Interviewer: How does a binder grip a site where exposed backbone, positively charged arginines and aromatic rings lie side by side? Here the target comes from a mechanosensitive ion channel family protein of Pseudomonadota, and the binder is a nanobody.

The target sequence is: DHRPLYIPNSVFSSISVENPGRMTNRRIETELGLRYEDSDKVGVIVEDIRTMLQQNDKIDTKQTLLVYFNQFADSSLNIMEYCFTKTTVWAEWLDSQQEVYLKMIDIVHQNGADFAFPSQTVYIEKSSPVSP

The starting nanobody is: DVQLVESGGGLVQPGGSLRLSCAASGFTSGIYLMGWFRQAPGKEREFIGAIFWSSGRTFYAVSVKGRFTISRDNSKNTLYLQMNSLRPEDTAVYYCAAERDTYGGGGLAERYWGQGTLVTVSS

Predicted complex (target, then binder):
Amino acid sequence: DHRPLYIPNSVFSSISVENPGRMTNRRIETELGLRYEDSDKVGVIVEDIRTMLQQNDKIDTKQTLLVYFNQFADSSLNIMEYCFTKTTVWAEWLDSQQEVYLKMIDIVHQNGADFAFPSQTVYIEKSSPVSP
Amino acid sequence: DVQLVESGGGLVQPGGSLRLSCAASGFTSGIYLMGWFRQAPGKEREFIGAIFWSSGRTFYAVSVKGRFTISRDNSKNTLYLQMNSLRPEDTAVYYCAAERDTYGGGGLAERYWGQGTLVTVSS
């Protein structure tokens, strides 16, 4: 099935020459927010995501590749992900990005973790019972 | 023309320090991210660390943890790598890389590489 694709006018051919001076690449960059209750799982999730990217044949592992626990946010523990695809073709990049995101979701769930929601602490005021 | 020029490489004894500079010129709009890589003889190019240009946030490879510091001077468009407690395994050609967003969307990034500067750590 043939579908029209958006191809940016500024797309450049990849150069395979060592130290070419200039390259055009396509970046996959996102941030995952995990629940604070999953704090003991963050390290393993970071390493599993890094390994998945390093073993993914669509990712250019010779370029910048960052997977780090990046921030204690208000309602989440944030993991930053940053990498480049081998392809510069827009449609192929979209496909690679979707694959990476779906694998990241799988990794989070396989480690027994889940994504954060905005949250608040609710205090419930009661008469203090006398403890034995 | 965008150019990245590394400097500061040389011969240093184990335990010594060096500071590398990477002068960026020809950027008419902002730099998104700059970083350092190195390549030892017979080895693959290795990521060392990066700095997001606007925020100044830095990230480092485990191999250089606590020994190397990346900084920048926005007014001079210059990236620095302070290397302390150098070891013979740090011997490599060190490359500066820079990234600028393009307005085309789709994750497009223009990447630029310098020519490298040699660091040799030996007694």
């Amino acid at each position: 099935d043939h579908r029209p694709l958006y191809i940016p006018n500024s797309v450049f051919s990849s150069i395979s020459v060592e130290n070419p001076g200039r390259m055009t690449n396509r970046r996959i960059e996102t941030e995952l927010g995990l629940r604070y209750e999953d704090s003991d799982k963050v390290g393993v999730i970071v390493e599993d995501i890094r390994t998945m990217l390093q073993q993914n044949d669509k990712i250019d592992t010779k370029q910048t590749l960052l997977v780090y626990f990046n921030q204690f946010a208000d309602s989440s523990l944030n993991i930053m992900e940053y990498c480049f695809t081998k392809t510069t073709v827009w449609a192929e990049w979209l496909d690679s990005q979707q694959e990476v995101y779906l694998k990241m979701i799988d990794i989070v769930h396989q480690n027994g973790a889940d994504f954060a929601f905005p949250s608040q602490t609710v205090y419930i005021e009661k008469s203090s019972p006398v403890s034995p | 023309d965008v150019q990245l020029v590394e400097s500061g490489g040389g011969l240093v004894q184990p335990g010594g320090s060096l500071r590398l500079s990477c002068a960026a010129s020809g950027f008419t709009s902002g730099i998104y991210l700059m970083g350092w890589f190195r390549q030892a003889p017979g080895k693959e190019r290795e990521f060392i660390g990066a700095i997001f240009w606007s925020s100044g946030r830095t990230f480092y490879a485990v191999s250089v943890k606590g020994r190397f510091t990346i900084s920048r001077d926005n007014s001079k468009n210059t990236l620095y790598l302070q290397m302390n407690s150098l070891r013979p395994e740090d011997t490599a050609v060190y490359y500066c890389a820079a990234e600028r967003d393009t307005y085309g969307g789709g994750g497009l990034a223009e990447r630029y590489w310098g020519q490298g500067t040699l660091v040799t750590v030996s007694s």

Designer: Each feature calls for different chemistry. The nanobody's CDR3 loop pairs backbone to backbone with target Met23, Asn25 and Arg27, while its acids meet arginines and CDR2 supplies aromatic contacts. Every structure and binding change here is a computational prediction, not a measurement. Numbering is sequential along each chain, with no antibody scheme, and each step starts from the baseline, the best design so far.

Interviewer: The first step changes binder Leu108 to Trp, Ala109 to Leu and Arg111 to Val. What do the originals touch?

Designer: Leu108 rests against target Arg26, Ala109 pairs with Asn25, and Arg111 meets Met23, Gln63, Thr64 and Phe84. The variant ranks far lower, with no reliable placement. These mutations may together disturb the backbone pairing.

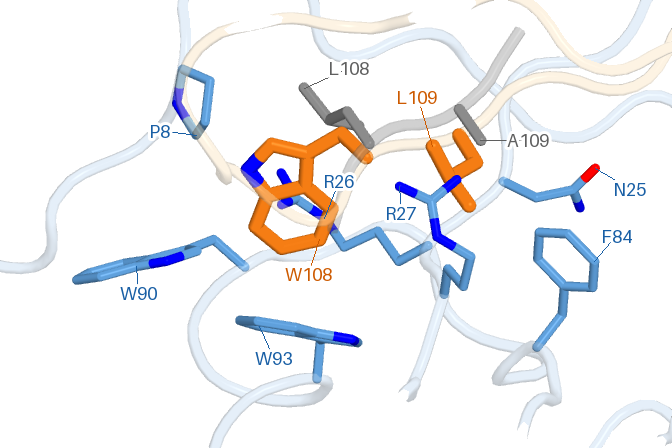
Leu108 to Trp and Ala109 to Leu near target Asn25, Arg26 and Phe84, with old side chains gray, new ones orange and target residues blue. Here and below, any dashes link polar atoms that lie close in one sampled model; the text follows the consensus of the predictions, so the two can differ.

Interviewer: What about Glu99 to Val, Gly105 to Lys and Gly106 to Glu?

Designer: Glu99 forms a salt bridge with target Arg27 and a hydrogen bond with Tyr82. Gly105 grazes target Arg26, to which Gly106's backbone bonds. Computed binding goes down sharply, leaving the structure uncertain. Losing the salt bridge is one plausible cause.

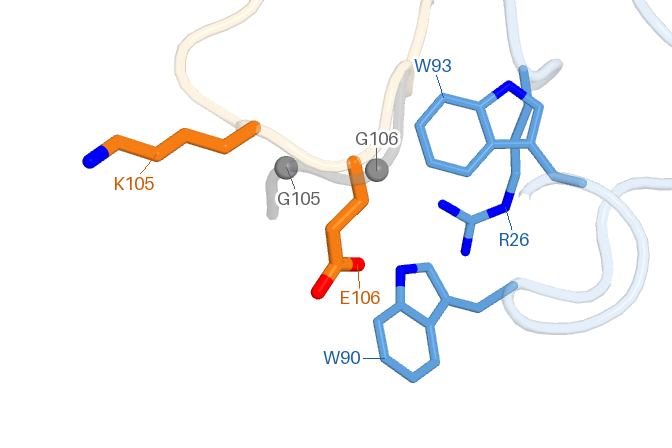
Gly106 to Glu and Gly105 to Lys beside target Arg26, Trp90 and Trp93.

Interviewer: And Asp101 to Phe alone?

Designer: Asp101 has no consistent target partner. The mutant ranks higher and becomes the baseline. Phe101 finds no partner either; the nanobody shifts, and Arg111 loses its bond to target Thr64. The contacts don't explain this gain.

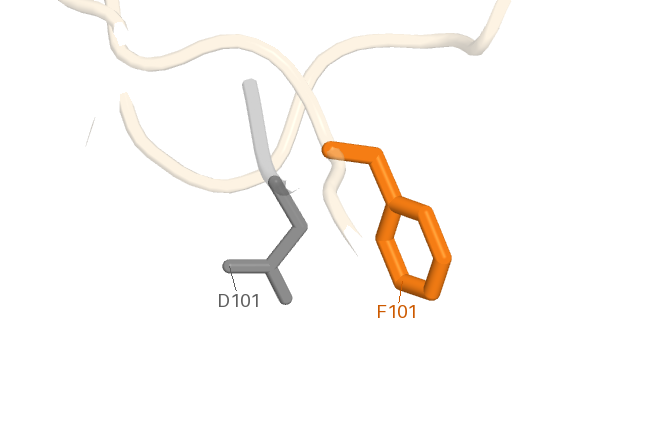
Asp101 to Phe, with no target residue close enough to draw.

Interviewer: Suppose Phe101 returns to Asp, alongside Arg111 to Leu?

Designer: Phe101 is free of the target, while Arg111 contacts its Met23 and Phe84 and hydrogen-bonds to Asn25 and Gln63. The rank is about level, so the baseline stays. Leu111 keeps the Met23 backbone bond and lies against Asn25 and Phe84, suggesting that nonpolar contact can replace arginine's polar bonds.

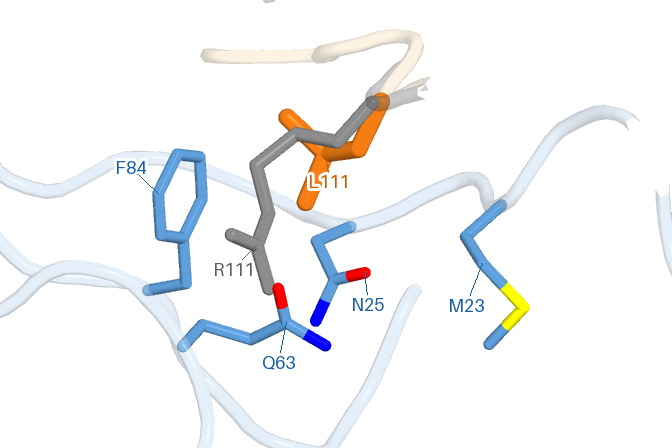
Arg111 to Leu among target Met23, Asn25, Gln63 and Phe84.

Interviewer: What does Gly106 to Pro do?

Designer: Glycine offers its backbone to target Arg26. With proline, computed binding goes down. That bond survives and the ring reaches target Trp90 and Trp93, but binder Phe47 leaves target Thr64. Proline restricts the backbone, which in this setting may cost more than the new contacts return.

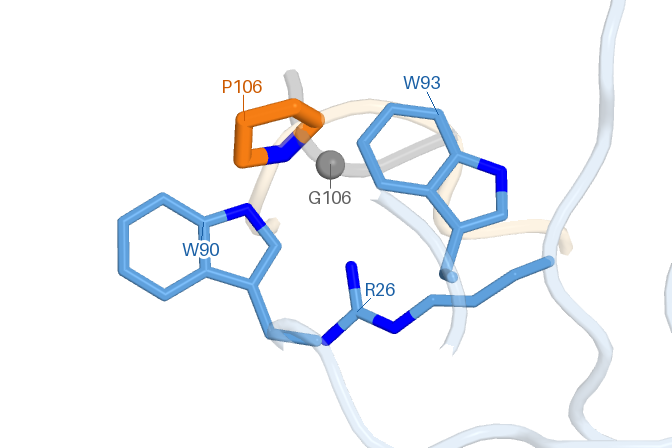
Gly106 to Pro beside target Arg26, Trp90 and Trp93.

Interviewer: And Ala109 to Thr?

Designer: Alanine pairs with target Asn25 and touches Phe84. The ranking hardly moves, and alanine stays. Threonine keeps those contacts and hydrogen-bonds to target Arg27, but binder Glu99 loses its salt bridge to that arginine while gaining other contacts. The trades may cancel.

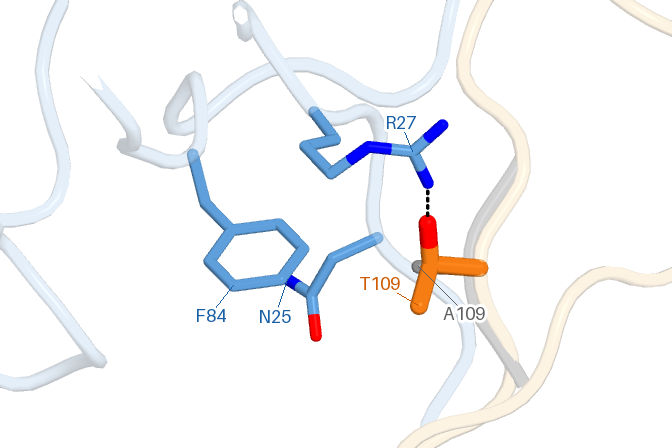
Ala109 to Thr near target Asn25, Arg27 and Phe84.

Interviewer: What if Phe101 to Asp, Ala109 to Thr and Arg111 to Leu come together?

Designer: Phe101 has no partner, while Ala109 and Arg111 pair with the target strand and share its Phe84. Computed binding is essentially unchanged, so nothing carries forward. Thr109 and Leu111 both touch target Asn25 and Phe84, and the preserved backbone pairing may explain the tolerance.

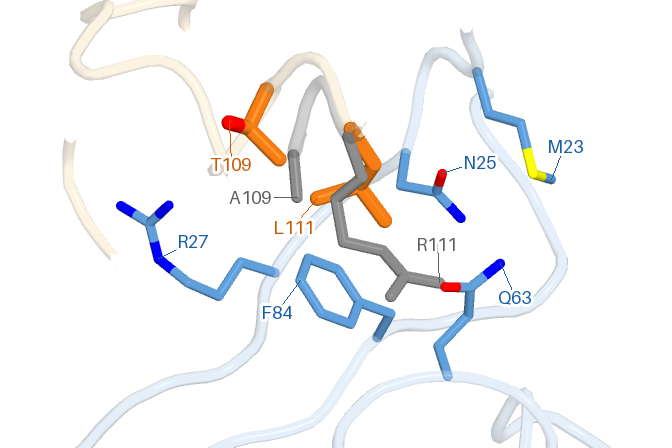
Arg111 to Leu and Ala109 to Thr around target Met23, Asn25 and Phe84.

Interviewer: Next come Arg57 to Lys, Gly106 to Pro and Arg111 to Leu.

Designer: Arg57, in CDR2, only brushes target Phe69 and Asn70. Gly106 bonds to target Arg26, and Arg111 to Met23, Asn25 and Gln63. This combination ranks higher, and all three mutations enter the baseline. Lys57 bonds to the backbone of target Asn70, Pro106 meets Trp90 and Trp93, and Leu111 fits against Asn25, Gln63 and Phe84. Since proline alone ranks lower, its value probably depends on its companions or the shifted pose.

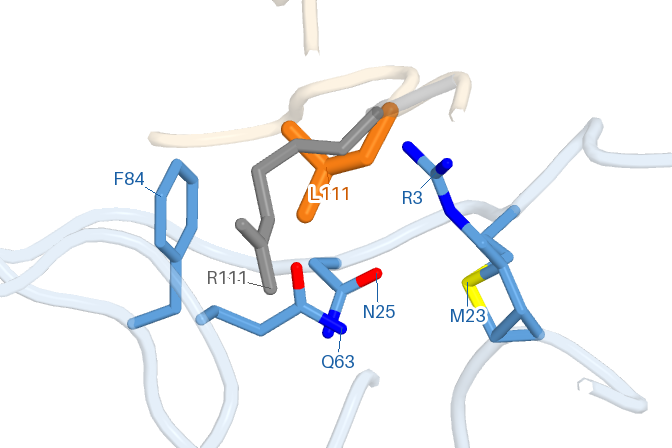
Arg111 to Leu with target Met23, Asn25, Gln63 and Phe84.

Interviewer: How about Phe101 to Asp with Thr102 to Val?

Designer: Neither CDR3 residue holds a lasting target contact. Computed binding goes up, and both mutations are kept. The pose shifts, Asp101 now forms a salt bridge with target Arg27, and binder Gly104 bonds to target Arg26. Val102 has no partner. The charge pairing, absent with the starting aspartate, is a likely contributor, though valine's share isn't isolated.

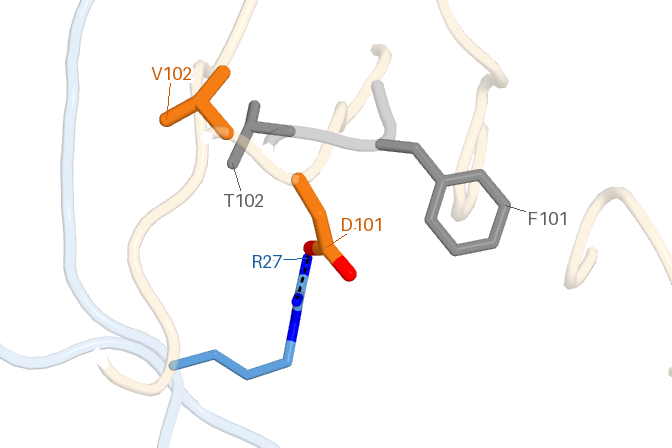
Phe101 to Asp and Thr102 to Val near target Arg27.

Interviewer: Then Gly104 to Trp, Pro106 to Gly and Leu108 to Trp?

Designer: All three originals contact target Arg26; Pro106 also meets the target tryptophans, and Leu108 meets Thr88. The design ranks lower. Both new tryptophans reach target Met23, but position 104's backbone bond and proline's ring contacts vanish, and binder Glu99 loses its bond to target Thr64. Added bulk apparently fails to compensate.

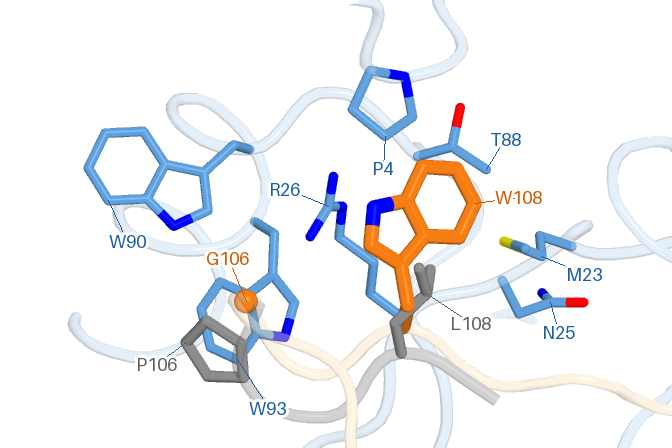
Leu108 to Trp and Pro106 to Gly near target Met23, Arg26, Thr88, Trp90 and Trp93.

Interviewer: What follows from Glu99 to Met, Gly105 to Glu and Pro106 to Tyr?

Designer: Glu99 engages target Arg27, Thr64, Tyr82 and Phe84, Gly105 skims Arg26, and Pro106 sits against the tryptophans. Computed binding goes down steeply, and no dependable complex emerges. Methionine cannot form the salt bridge, and larger residues may crowd the loop.

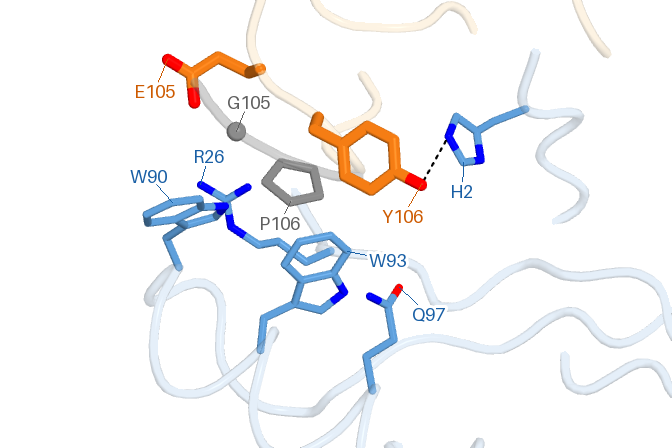
Pro106 to Tyr and Gly105 to Glu beside target Arg26, Trp90 and Trp93.

Interviewer: And Pro106 to Gly, Leu108 to Phe and Leu111 to Arg?

Designer: Proline touches the target tryptophans, Leu108 covers Arg26 and Thr88, and Leu111 covers Asn25, Gln63 and Phe84. This ranks far lower. Gly106 loses the tryptophans, Phe108 trades Thr88 for Thr24, and binder Gly104 releases target Arg26. Arg111 regains its hydrogen bonds, which seemingly cannot make up for the altered loop fit.

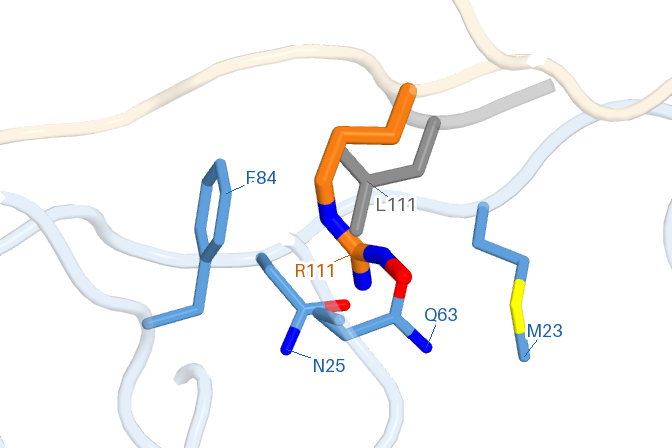
Leu111 to Arg among target Met23, Asn25, Gln63 and Phe84.

Interviewer: What about Tyr32 to Ala with Leu111 to Asp?

Designer: Tyr32, in CDR1, leans on target Arg27 and Tyr82 and hydrogen-bonds to Glu29; Leu111 adjoins target Phe84. Computed binding goes far down, without a trustworthy pose. Removing a ring and placing a negative charge beside phenylalanine could both be costly.

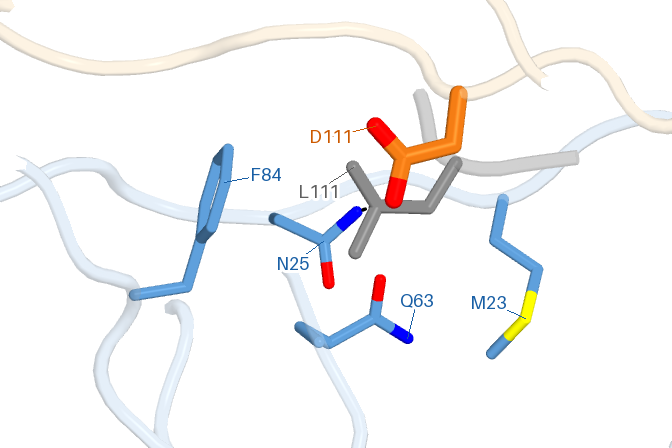
Leu111 to Asp near target Met23, Asn25, Gln63 and Phe84.

Interviewer: And Leu108 to Glu with Tyr112 to Thr?

Designer: The originals lie against target Arg26 and Arg22 respectively, with Leu108 also on Thr88. The pair ranks much lower, and its contacts can't be assigned. An acid near arginine guarantees nothing: the leucine may be needed for nonpolar contact.

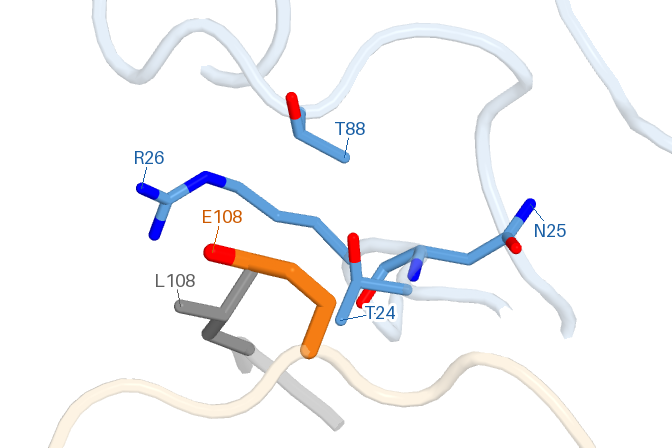
Leu108 to Glu beside target Thr24, Asn25, Arg26 and Thr88.

Interviewer: How do Lys57 to Thr and Glu99 to Phe fare?

Designer: Lys57 bonds to target Asn70, and Glu99 to Arg27, Thr64 and Tyr82. Computed binding goes down heavily, with no convincing arrangement. Every replacement of Glu99 so far ends this way, suggesting the acid matters, although other mutations always accompany it.

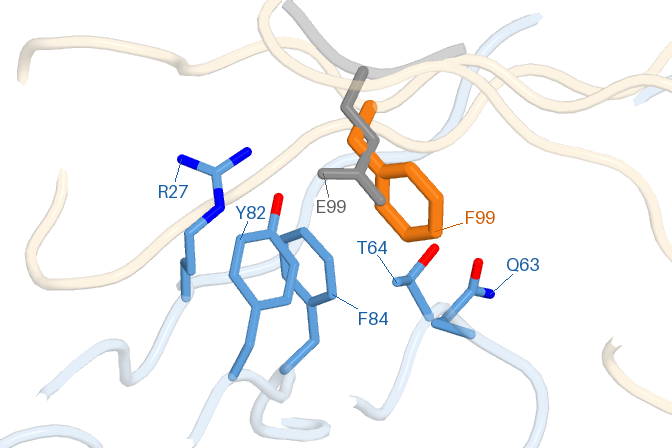
Glu99 to Phe among target Arg27, Thr64, Tyr82 and Phe84.

Interviewer: What of Tyr32 to Phe and Leu111 to Val?

Designer: Tyr32 bonds to target Glu29, and Leu111 spans Asn25, Gln63 and Phe84. The result ranks lower. Phe32 touches Glu29 but lacks the hydroxyl for that bond, while Val111 keeps only the backbone link to Met23. Valine is probably too short, but either loss could matter.

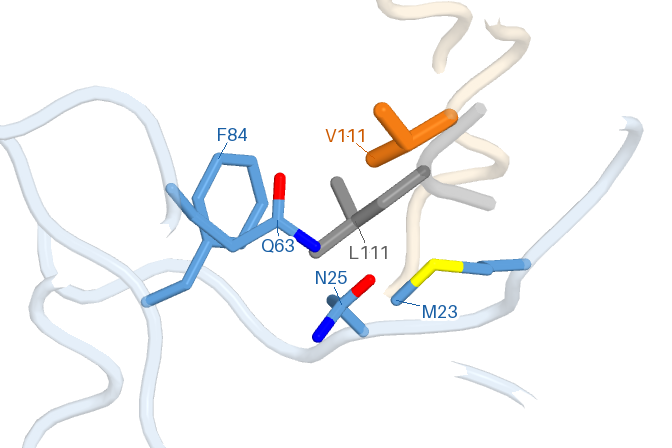
Leu111 to Val with target Met23, Asn25, Gln63 and Phe84.

Interviewer: And Lys57 to Ser, Leu111 to Ser and Tyr112 to Glu?

Designer: Lys57 holds target Asn70, Leu111 sits by Gln63 and Phe84, and Tyr112 rests on Arg22. Computed binding holds roughly steady, and the baseline stands. Ser57 loses contact, but Ser111 hydrogen-bonds to Gln63 and Glu112 forms a salt bridge with Arg22. As the pose shifts, framework Gln39 and Arg45 reach target Glu18 and Pro20. These gains plausibly offset the losses.

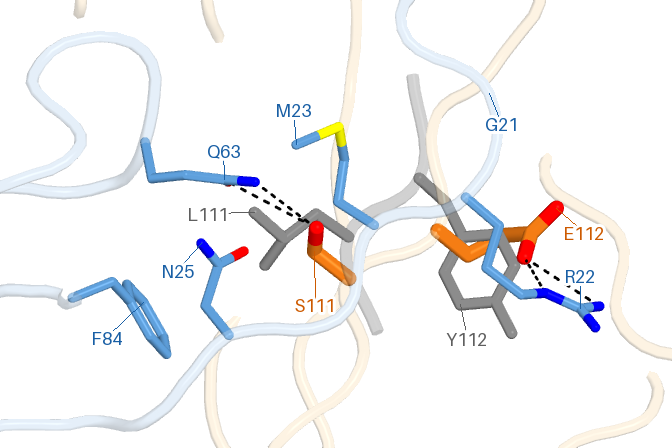
Leu111 to Ser and Tyr112 to Glu near target Arg22, Met23, Gln63 and Phe84.

Interviewer: What happens with Phe52 to Val and Asp101 to Asn?

Designer: Phe52, in CDR2, covers target Leu66, Met80 and Tyr82, while Asp101 pairs with Arg27. The variant ranks far lower. Val52 no longer holds that hydrophobic patch, and neutral Asn101 offers Arg27 only a hydrogen bond. Both losses may contribute.

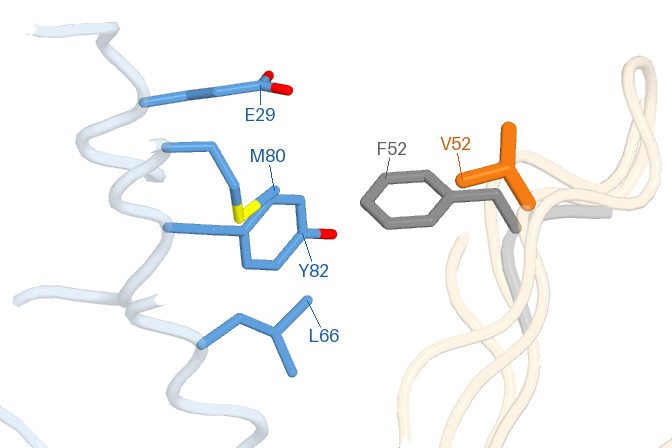
Phe52 to Val beside target Glu29, Leu66, Met80 and Tyr82.

Interviewer: Which design comes out best overall?

Designer: The one carrying Arg57 to Lys, Thr102 to Val, Gly106 to Pro and Arg111 to Leu, with Asp101 restored. It ranks far higher than the start, and its predicted interface is moderately confident.

Its sequence is: DVQLVESGGGLVQPGGSLRLSCAASGFTSGIYLMGWFRQAPGKEREFIGAIFWSSGKTFYAVSVKGRFTISRDNSKNTLYLQMNSLRPEDTAVYYCAAERDVYGGPGLAELYWGQGTLVTVSS

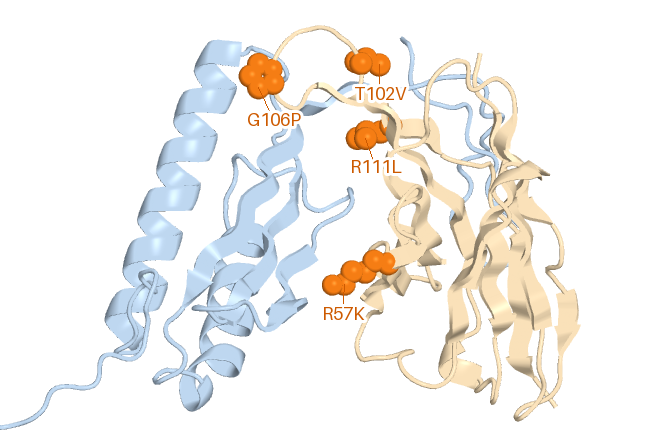
The final complex, with the target pale blue, the binder pale orange and side chains that differ from the start as orange spheres.

Interviewer: So what does this target want from a binder?

Designer: The predictions favor a CDR3 whose backbone at 107, 109 and 111 pairs with target Arg27, Asn25 and Met23. Around it they favor acids, with Glu99 and Asp101 facing target Arg27 and Glu110 facing Arg22. Aromatics suit the neighboring surface: binder Phe52 on the hydrophobic patch, and Tyr32 with its hydroxyl toward target Glu29.

They also favor leucine at 108 and, in the company of Lys57 and Leu111, proline at 106 against the target tryptophans. Position 111 suits leucine but tolerates serine alongside other polar changes. The things to avoid, all inferred from combined mutations, are replacing Glu99, shrinking the aromatics at 32 and 52, putting large rings at 104, 106 or 108, placing acids at 108 or 111, and using valine at 111.